# A helical minibinder against ribosome-binding factor A

The starting design is a 63-residue, three-helix minibinder set against ribosome-binding factor A from Candidatus Atelocyanobacterium thalassa.

Target sequence: MANSRRVSRISSLIKREISNMLLFDIKDDRVGAGMISITNVYLSGDLQHVKIFVSIYGTEELQLETMQGLRSSEGYVRKELAQRIRLRRAPDVQFFQDHSIEKGNEMLHLLNELRDTDTTEQDASSLI

Starting binder: SKEEARAIKRDFDRHMYRYNKMKDELKAAEGDEAKVKKLKIRIFNAKTTIRALFPEEVAAAQQ

Backbone model:
Amino acid sequence: MANSRRVSRISSLIKREISNMLLFDIKDDRVGAGMISITNVYLSGDLQHVKIFVSIYGTEELQLETMQGLRSSEGYVRKELAQRIRLRRAPDVQFFQDHSIEKGNEMLHLLNELRDTDTTEQDASSLI
Amino acid sequence: SKEEARAIKRDFDRHMYRYNKMKDELKAAEGDEAKVKKLKIRIFNAKTTIRALFPEEVAAAQQ
């Protein structure tokens, strides 16, 4: 078993790499069906299992579609993660939906903005 | 640590580069309603994720 500092450091690195993959590399259109937030990444102490928790905002249909796309992508993510993070063995990767954020007022607001969105907010200049 | 902070900054720069490329793709997709809709969702996801993962780097870039 790796010590907790090593597990924490690798978990942080995995979260950033998974974020990059989900945002930019996965081509499955179902992954982009809903608004996604990675809420937690858990790495087992033996470094063999990665659990990725996501919140998905949208209708129940969009949530199901997004989760199907994410689960179909687990093999790709495992392969890419092994290449990007030098671990002795590639960890198993599983996606789970996090329902704890569904009642968040902020995320309901963001969902409504997406449904009604045109280009009135300048996301390019206001983001960063 | 100093090394970890450099790694986080490198990852931030990588996310920002790809995010900006996607915004360029959105501009180029004008007229394709399905592609524009899909890109807007992906850009929104990238915006919120980058702000959550790299709060210090975002704050520094906005100054």

Binder helix 1 lies along the target's R16, E17, N20 and F24. Helix 2 covers the target's L23 and F24 and reaches M35 and I36, while all three helices meet the target's C-terminal tail.

All structures and binding outcomes here are computed, not measured. Each step is compared with the reference, meaning the best design so far. Changes always refer to binder residues.

## The rim and the target's strand

Step 1 combines R42E in helix 2 with Q62N in helix 3. The complex is predicted to be far less tight than the reference. R42 sits near the target's K27, so a negative charge looks sensible on paper, and Q62 only grazes the target's S126 to I128. The variant cannot be placed reliably, and those contacts don't explain why.

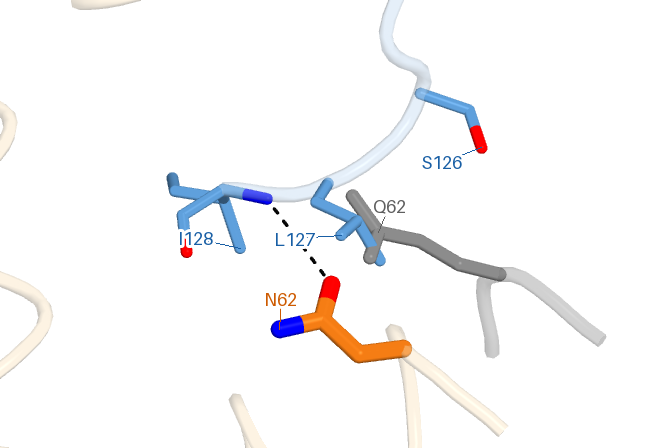
Q62N beside target S126, L127 and I128, with the old side chain gray, the new one orange and the target's residues blue. Dashes in these pictures mark polar contacts in a single prediction; the text goes by what most predictions agree on, which may be fewer bonds.

Step 2 introduces R14Y and Q62W, and predicted affinity is badly compromised. R14 in helix 1 forms a salt bridge with target E17, which tyrosine cannot do, and tryptophan adds bulk by the tail. With no dependable binding geometry, either change could be responsible.

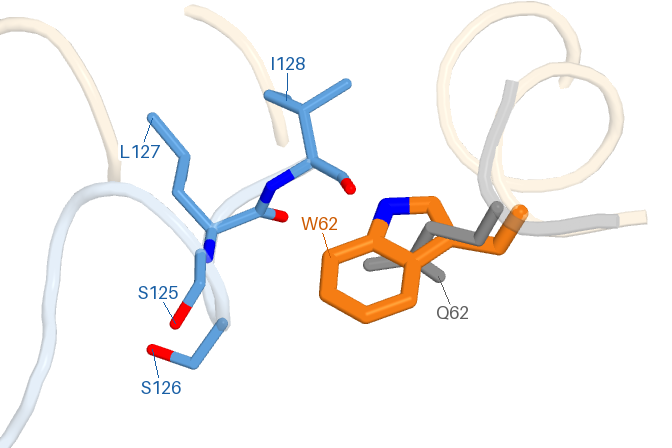
Q62W near target S125 to I128, with the variant laid onto the earlier design's pose.

Step 3 is N45W, which seems to strongly disfavor complex formation in the model. N45 in helix 2 rests against target M35 and hydrogen-bonds to the backbone of I36, a strand residue. Tryptophan's position is uncertain, but its large ring is probably a poor substitute for a compact amide there.

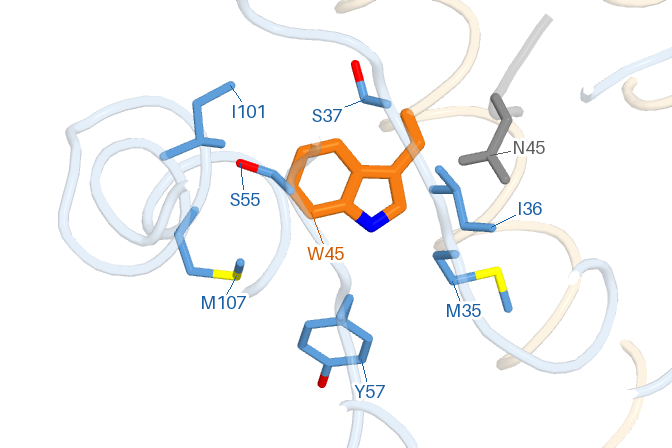
N45W among target M35, I36, S37 and Y57.

Step 4 makes R14K, Y19W and K38Y together. The computed complex is much weaker than the reference. Lysine keeps the charge facing target E17, tryptophan enlarges the ring touching target L127, and K38Y gives up a salt bridge to target D29. No clear binding mode emerges, and the effects can't be separated.

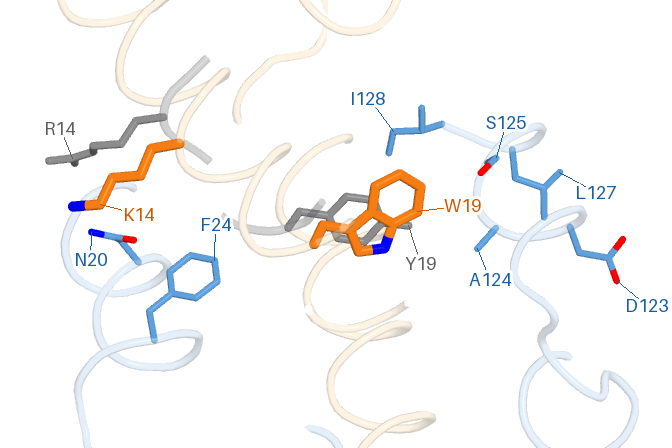
Y19W and R14K with target N20, F24, L127 and I128.

## Helix 1 along the target's N-terminal helix

Step 5 puts R18G into the binder, and predicted affinity improves. R18 hydrogen-bonds to target N20, leans on F24 and pairs with D25, whereas glycine merely brushes F24. Binder H15 also loses its hydrogen bond to target S19, and binder Y19 its contact with L127.

These losses don't explain a gain, especially as glycine usually destabilizes helices. Perhaps removing a long side chain lets the surfaces settle together more comfortably. R18G is carried forward in the new reference.

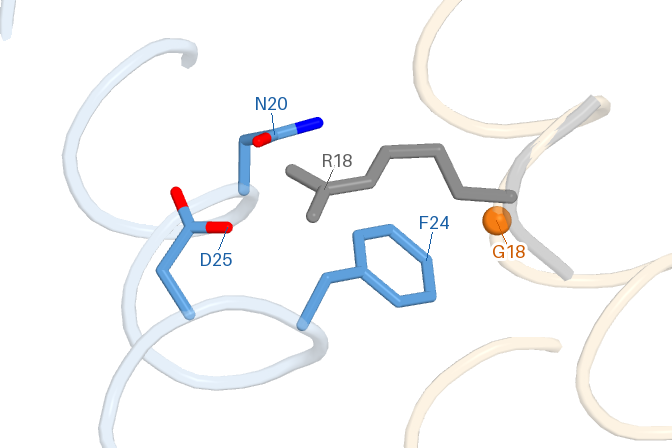
R18G opposite target N20, F24 and D25.

Step 6, E4F, is predicted to strongly disfavor the complex. E4, near the start of helix 1, has no persistent target contact, and phenylalanine only skims target R16. The ring finds little to bury itself against, though that hardly accounts for so large a drop.

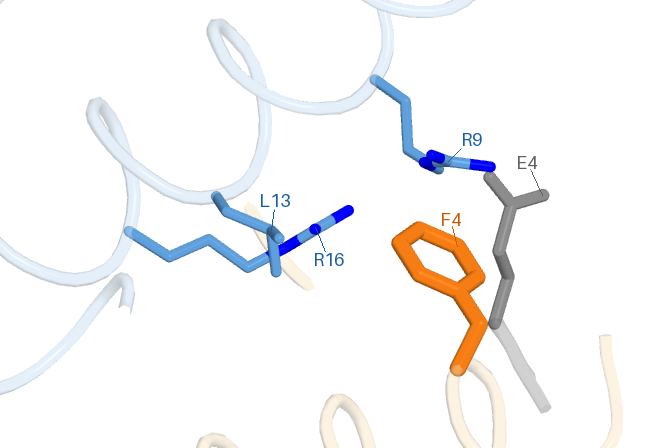
E4F near target R9, L13 and R16.

## Helix 2 beside the target's M35 and I36

Step 7 combines I41N, N45M and F54Q, for a complex modelled as far less tight. In the reference, I41 lightly touches target G32 to G34, N45 hydrogen-bonds to the backbone of target G34 and I36, and F54, in the loop after helix 2, lies against target R16. The variant has no trustworthy placement. Losing either the amide or the ring could plausibly hurt.

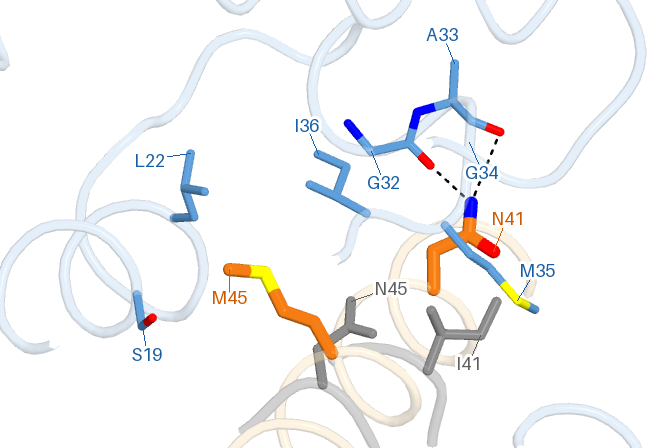
N45M and I41N by target L22 and G32 to I36.

Step 8 introduces F44R, and computed affinity falls sharply. F44 makes a hydrophobic contact with target M35. Arginine puts a charge at that spot, which may be costly in this arrangement, but the model settles on no geometry that would confirm it.

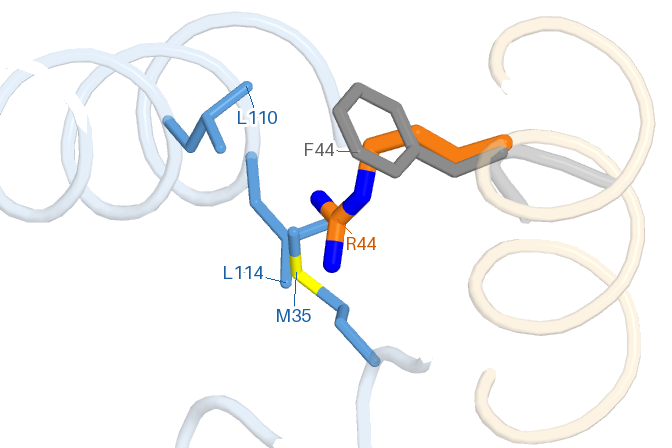
F44R near target M35, L110 and L114, with the variant laid onto the earlier design's pose.

Step 9, N45V, also seems to strongly disfavor the modelled complex, and the binder's position is again unresolved. Valine is small, so bulk alone can't explain the results at 45. Tryptophan, methionine and valine all lack asparagine's amide, which suggests that the target's backbone around G34 and I36 wants a polar partner.

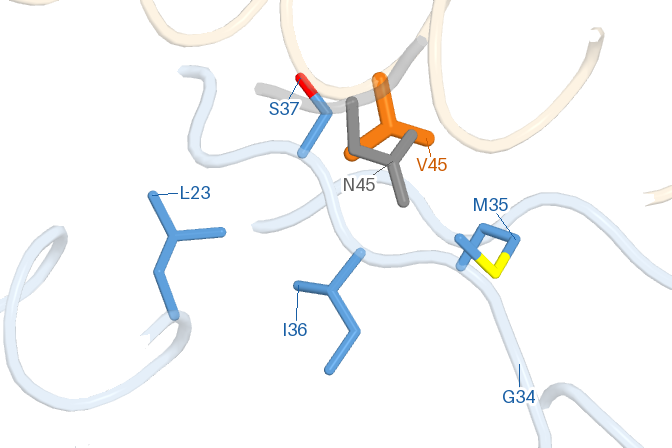
N45V beside target L23 and G34 to S37.

## Both ends of helix 1 and the patch around the target's R16

Step 10 pairs A7R with L26R, and the complex is predicted to be tighter than the reference. A7 only grazes target R16, but R7 reaches across L13 and forms a salt bridge with E17. Arginine suits such a spot, with a hydrocarbon stem for the leucine and a charged tip for the glutamate. Position 26 makes no lasting target contact as either residue.

Elsewhere, binder H15 gains a hydrogen bond to the target's R16 backbone, K40 pairs with target D118, and F44 touches target E113, while N45 loses its bond to I36. Both changes enter the reference.

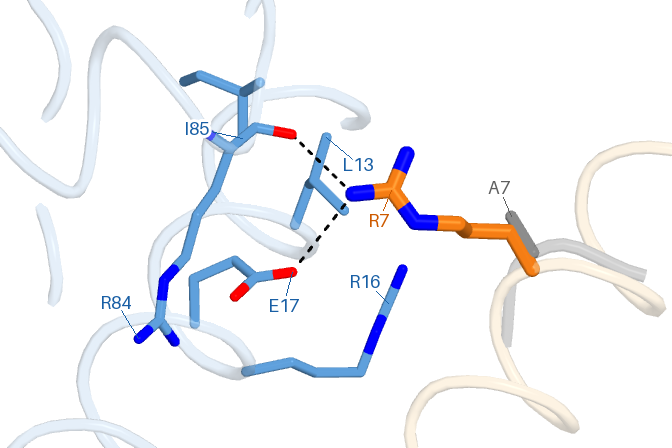
A7R with target L13, R16, E17, R84 and I85.

Step 11 brings in I50L and L53G, and predicted affinity is heavily compromised. In helix 2, I50 touches target I128 and L53 lies along K15. Leucine reshapes the first contact, while glycine removes the second side chain and may loosen the helix. The variant docks unconvincingly, and neither change is isolated.

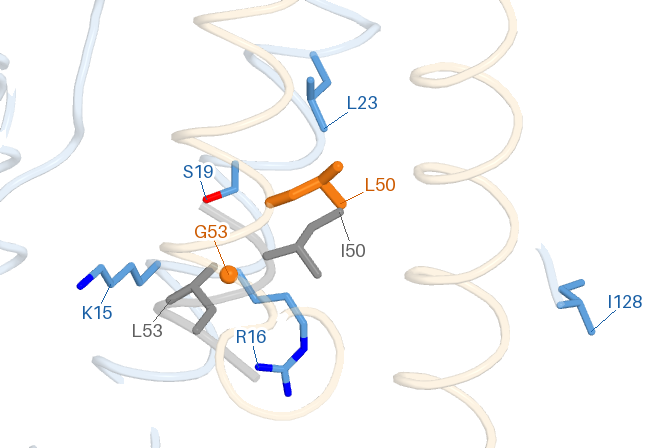
L53G and I50L near target K15, R16, S19, L23 and I128.

Step 12 tries E4F on the updated reference, and it is computed to strongly disfavor binding. E4 now rests against target R9. Phenylalanine trades that for a glancing touch on R16, and binder K40 stops lying against target D118. The ring apparently gets too little contact to repay what is lost.

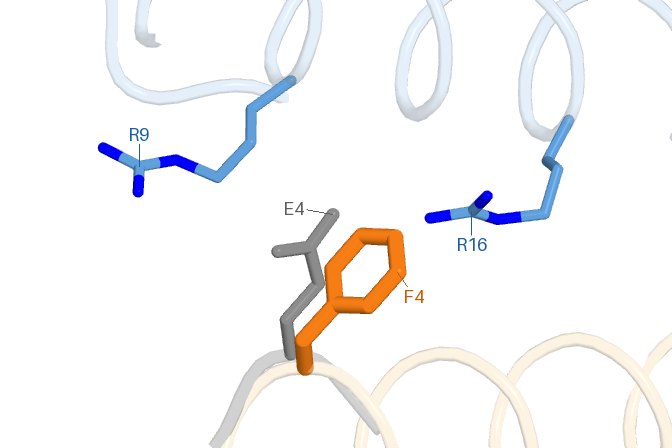
E4F beside target R9 and R16.

Step 13 is the reversion R26L, and the modelled complex is less tight. Neither residue holds a target contact. Binder N45 regains its bond to target I36, but E4 leaves target R9, and binder M16 and Y19 leave I128. Since R7 is still present, R26 contributes something of its own, presumably indirectly, perhaps through long-range attraction to the target's acidic C-terminal region.

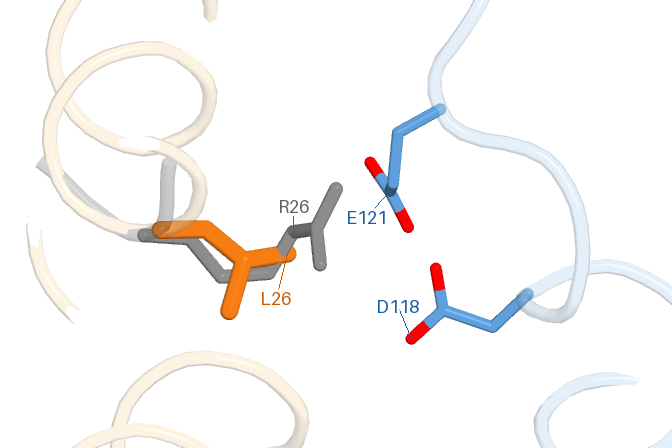
R26L with target D118 and E121.

Step 14 introduces F54E, and expected affinity drops steeply. A glutamate near target R16 might look like an easy salt bridge, but no credible complex forms. Together with F54Q in step 7, this suggests that R16 is better served here by an aromatic face lying along its side chain.

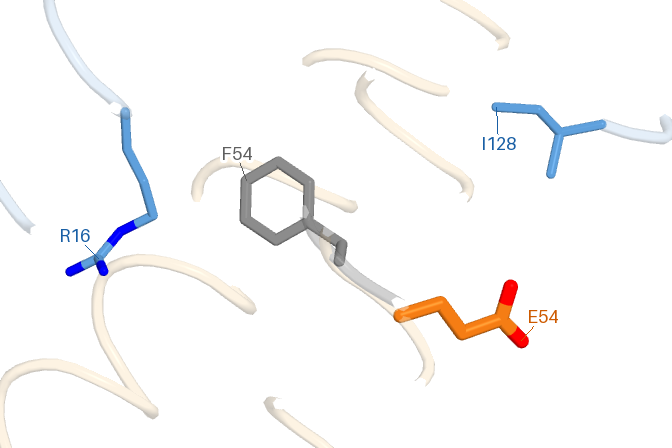
F54E near target R16 and I128, with the variant laid onto the earlier design's pose.

Step 15, D11G, is predicted to strongly disfavor complex formation. D11 lies against target R16 and forms a salt bridge with it, though it also sits close to the like-charged E17. Glycine relieves that repulsion but leaves no side chain for either neighbor, and may weaken helix 1. Where this variant would sit is unclear.

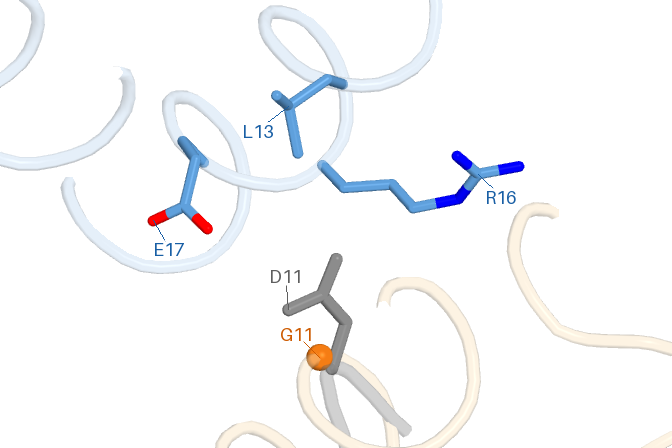
D11G facing target L13, R16 and E17.

Step 16 is K27L, and the complex is computed to be about as tight as the reference. Neither side chain at this end of helix 1 stays in touch with the target, so the position seems tolerant. Binder N45 recovers its bond to target I36 without evident benefit, and K27 stays.

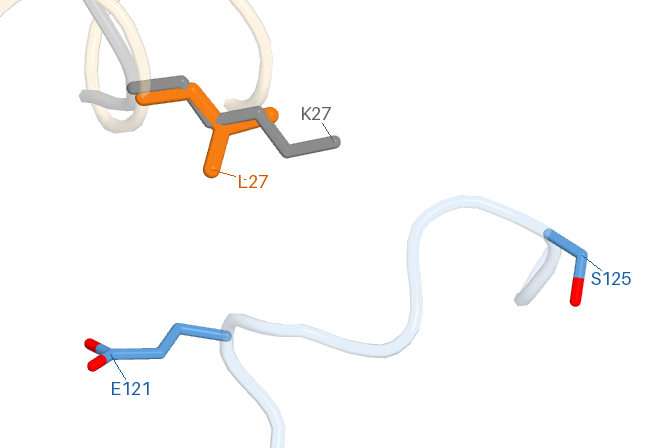
K27L with target E121 and S125.

## Positions 4, 11 and 44 across the interface

Step 17 introduces E4F and F44R together, and predicted affinity is severely compromised. The pair gives up E4's contact with target R9 and F44's seat among target M35, L110, E113 and L114. Nothing identifiable replaces them, as the variant has no well-defined placement.

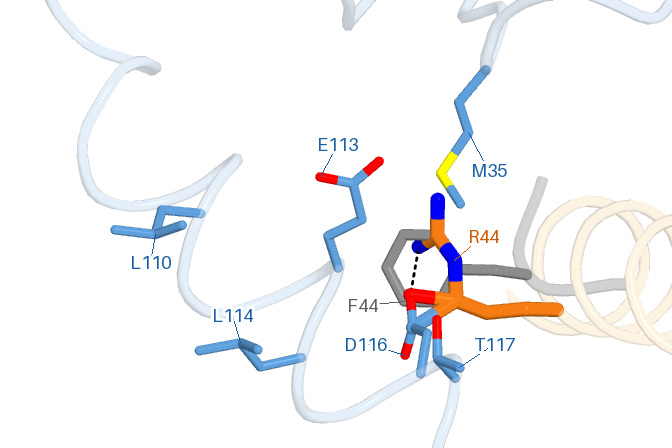
F44R among target M35, L110, E113, L114, D116 and T117.

Step 18, F44M, seems to leave the modelled binding about unchanged. Methionine keeps the contacts with target E113 and L114 but not those with M35 and L110. Binder N45 picks up target L23 and the I36 backbone, L53 picks up target R16, and K40 stops lying against D118. A flexible hydrophobic chain can apparently stand in for the ring, but the reference keeps F44.

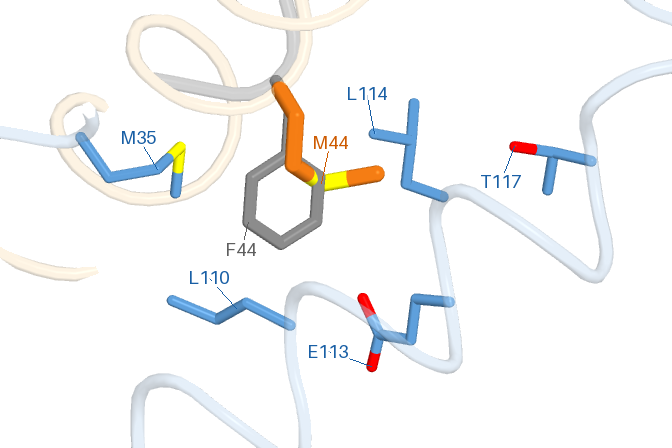
F44M beside target M35, L110, E113, L114 and T117.

Step 19 combines E4F, D11S and F44R, and the complex is predicted to be tighter than the reference. F4 now nestles against target R9, S12 and L13. S11 swaps the salt bridge to target R16 for a hydrogen bond to E17, and R44 leaves the M35 patch to lie against target T117. Binder I8 gains contact with L13 and R16, and R7 bonds to the target's I85 backbone. Binder H15 loses target F24, and N45 loses its bond to G34.

The only difference from step 17 is D11S, so serine is decisive in this background. It plausibly removes the repulsion with E17 while keeping a polar contact that glycine can't make, letting helix 1 shift until F4 finds a real seat. D11S is never tried alone, so whether F4 and R44 are needed remains open. All three changes are kept.

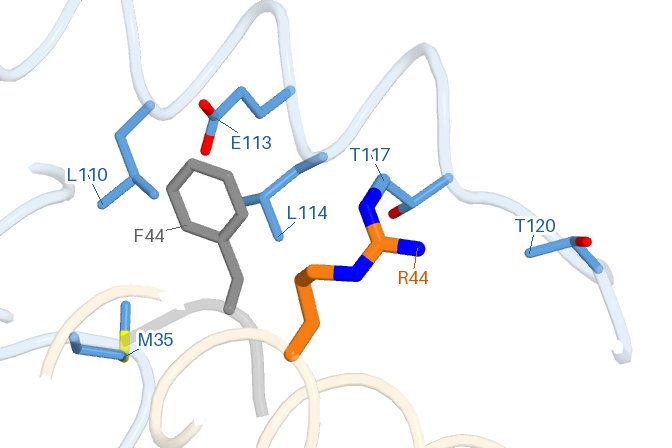
F44R near target M35, L110, E113, L114, T117 and T120.

## The whole interface

The best design comes from step 19 and carries E4F, A7R, D11S, R18G, L26R and F44R. It is predicted to bind far better than the starting design, with a confidently modelled interface.

Final binder: SKEFARRIKRSFDRHMYGYNKMKDERKAAEGDEAKVKKLKIRIRNAKTTIRALFPEEVAAAQQ

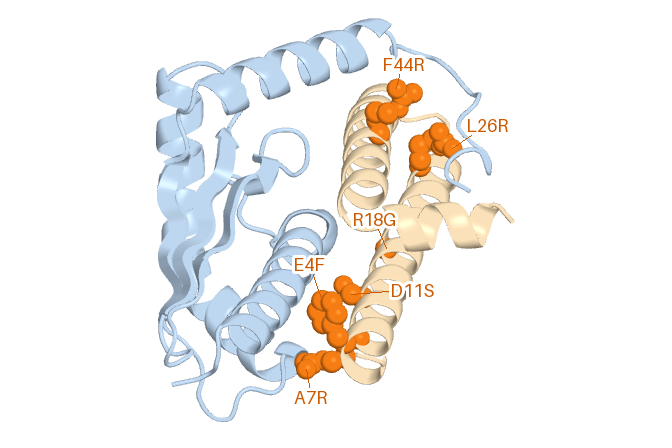
The whole final complex, with the target pale blue, the binder pale orange and the side chains that differ from the start as orange spheres.

The predictions favor a binder that follows the target's helix from R9 to F24. They want nonpolar surface over target L13, supplied by binder F4, I8 and the stem of R7. Target E17 suits a small hydrogen-bonding residue at 11 and a positive charge at 14. Target R16 is flanked by binder H15, L53 and an aromatic at 54.

Further along, binder M22, A46 and T49 cover target L23 and F24, and M16, K47, R51 and Q62 hold the tail at L127 and I128. The models also prefer glycine to arginine at 18, arginine to leucine at 26, and asparagine at 45, although N45's backbone bonds don't persist in the final complex.

The changes to avoid, on these predictions, are hydrophobic replacements at 45, glutamate at 54 and glycine at 11. F4 and R44 fare badly alone or as a pair while D11 remains, so use them only alongside S11.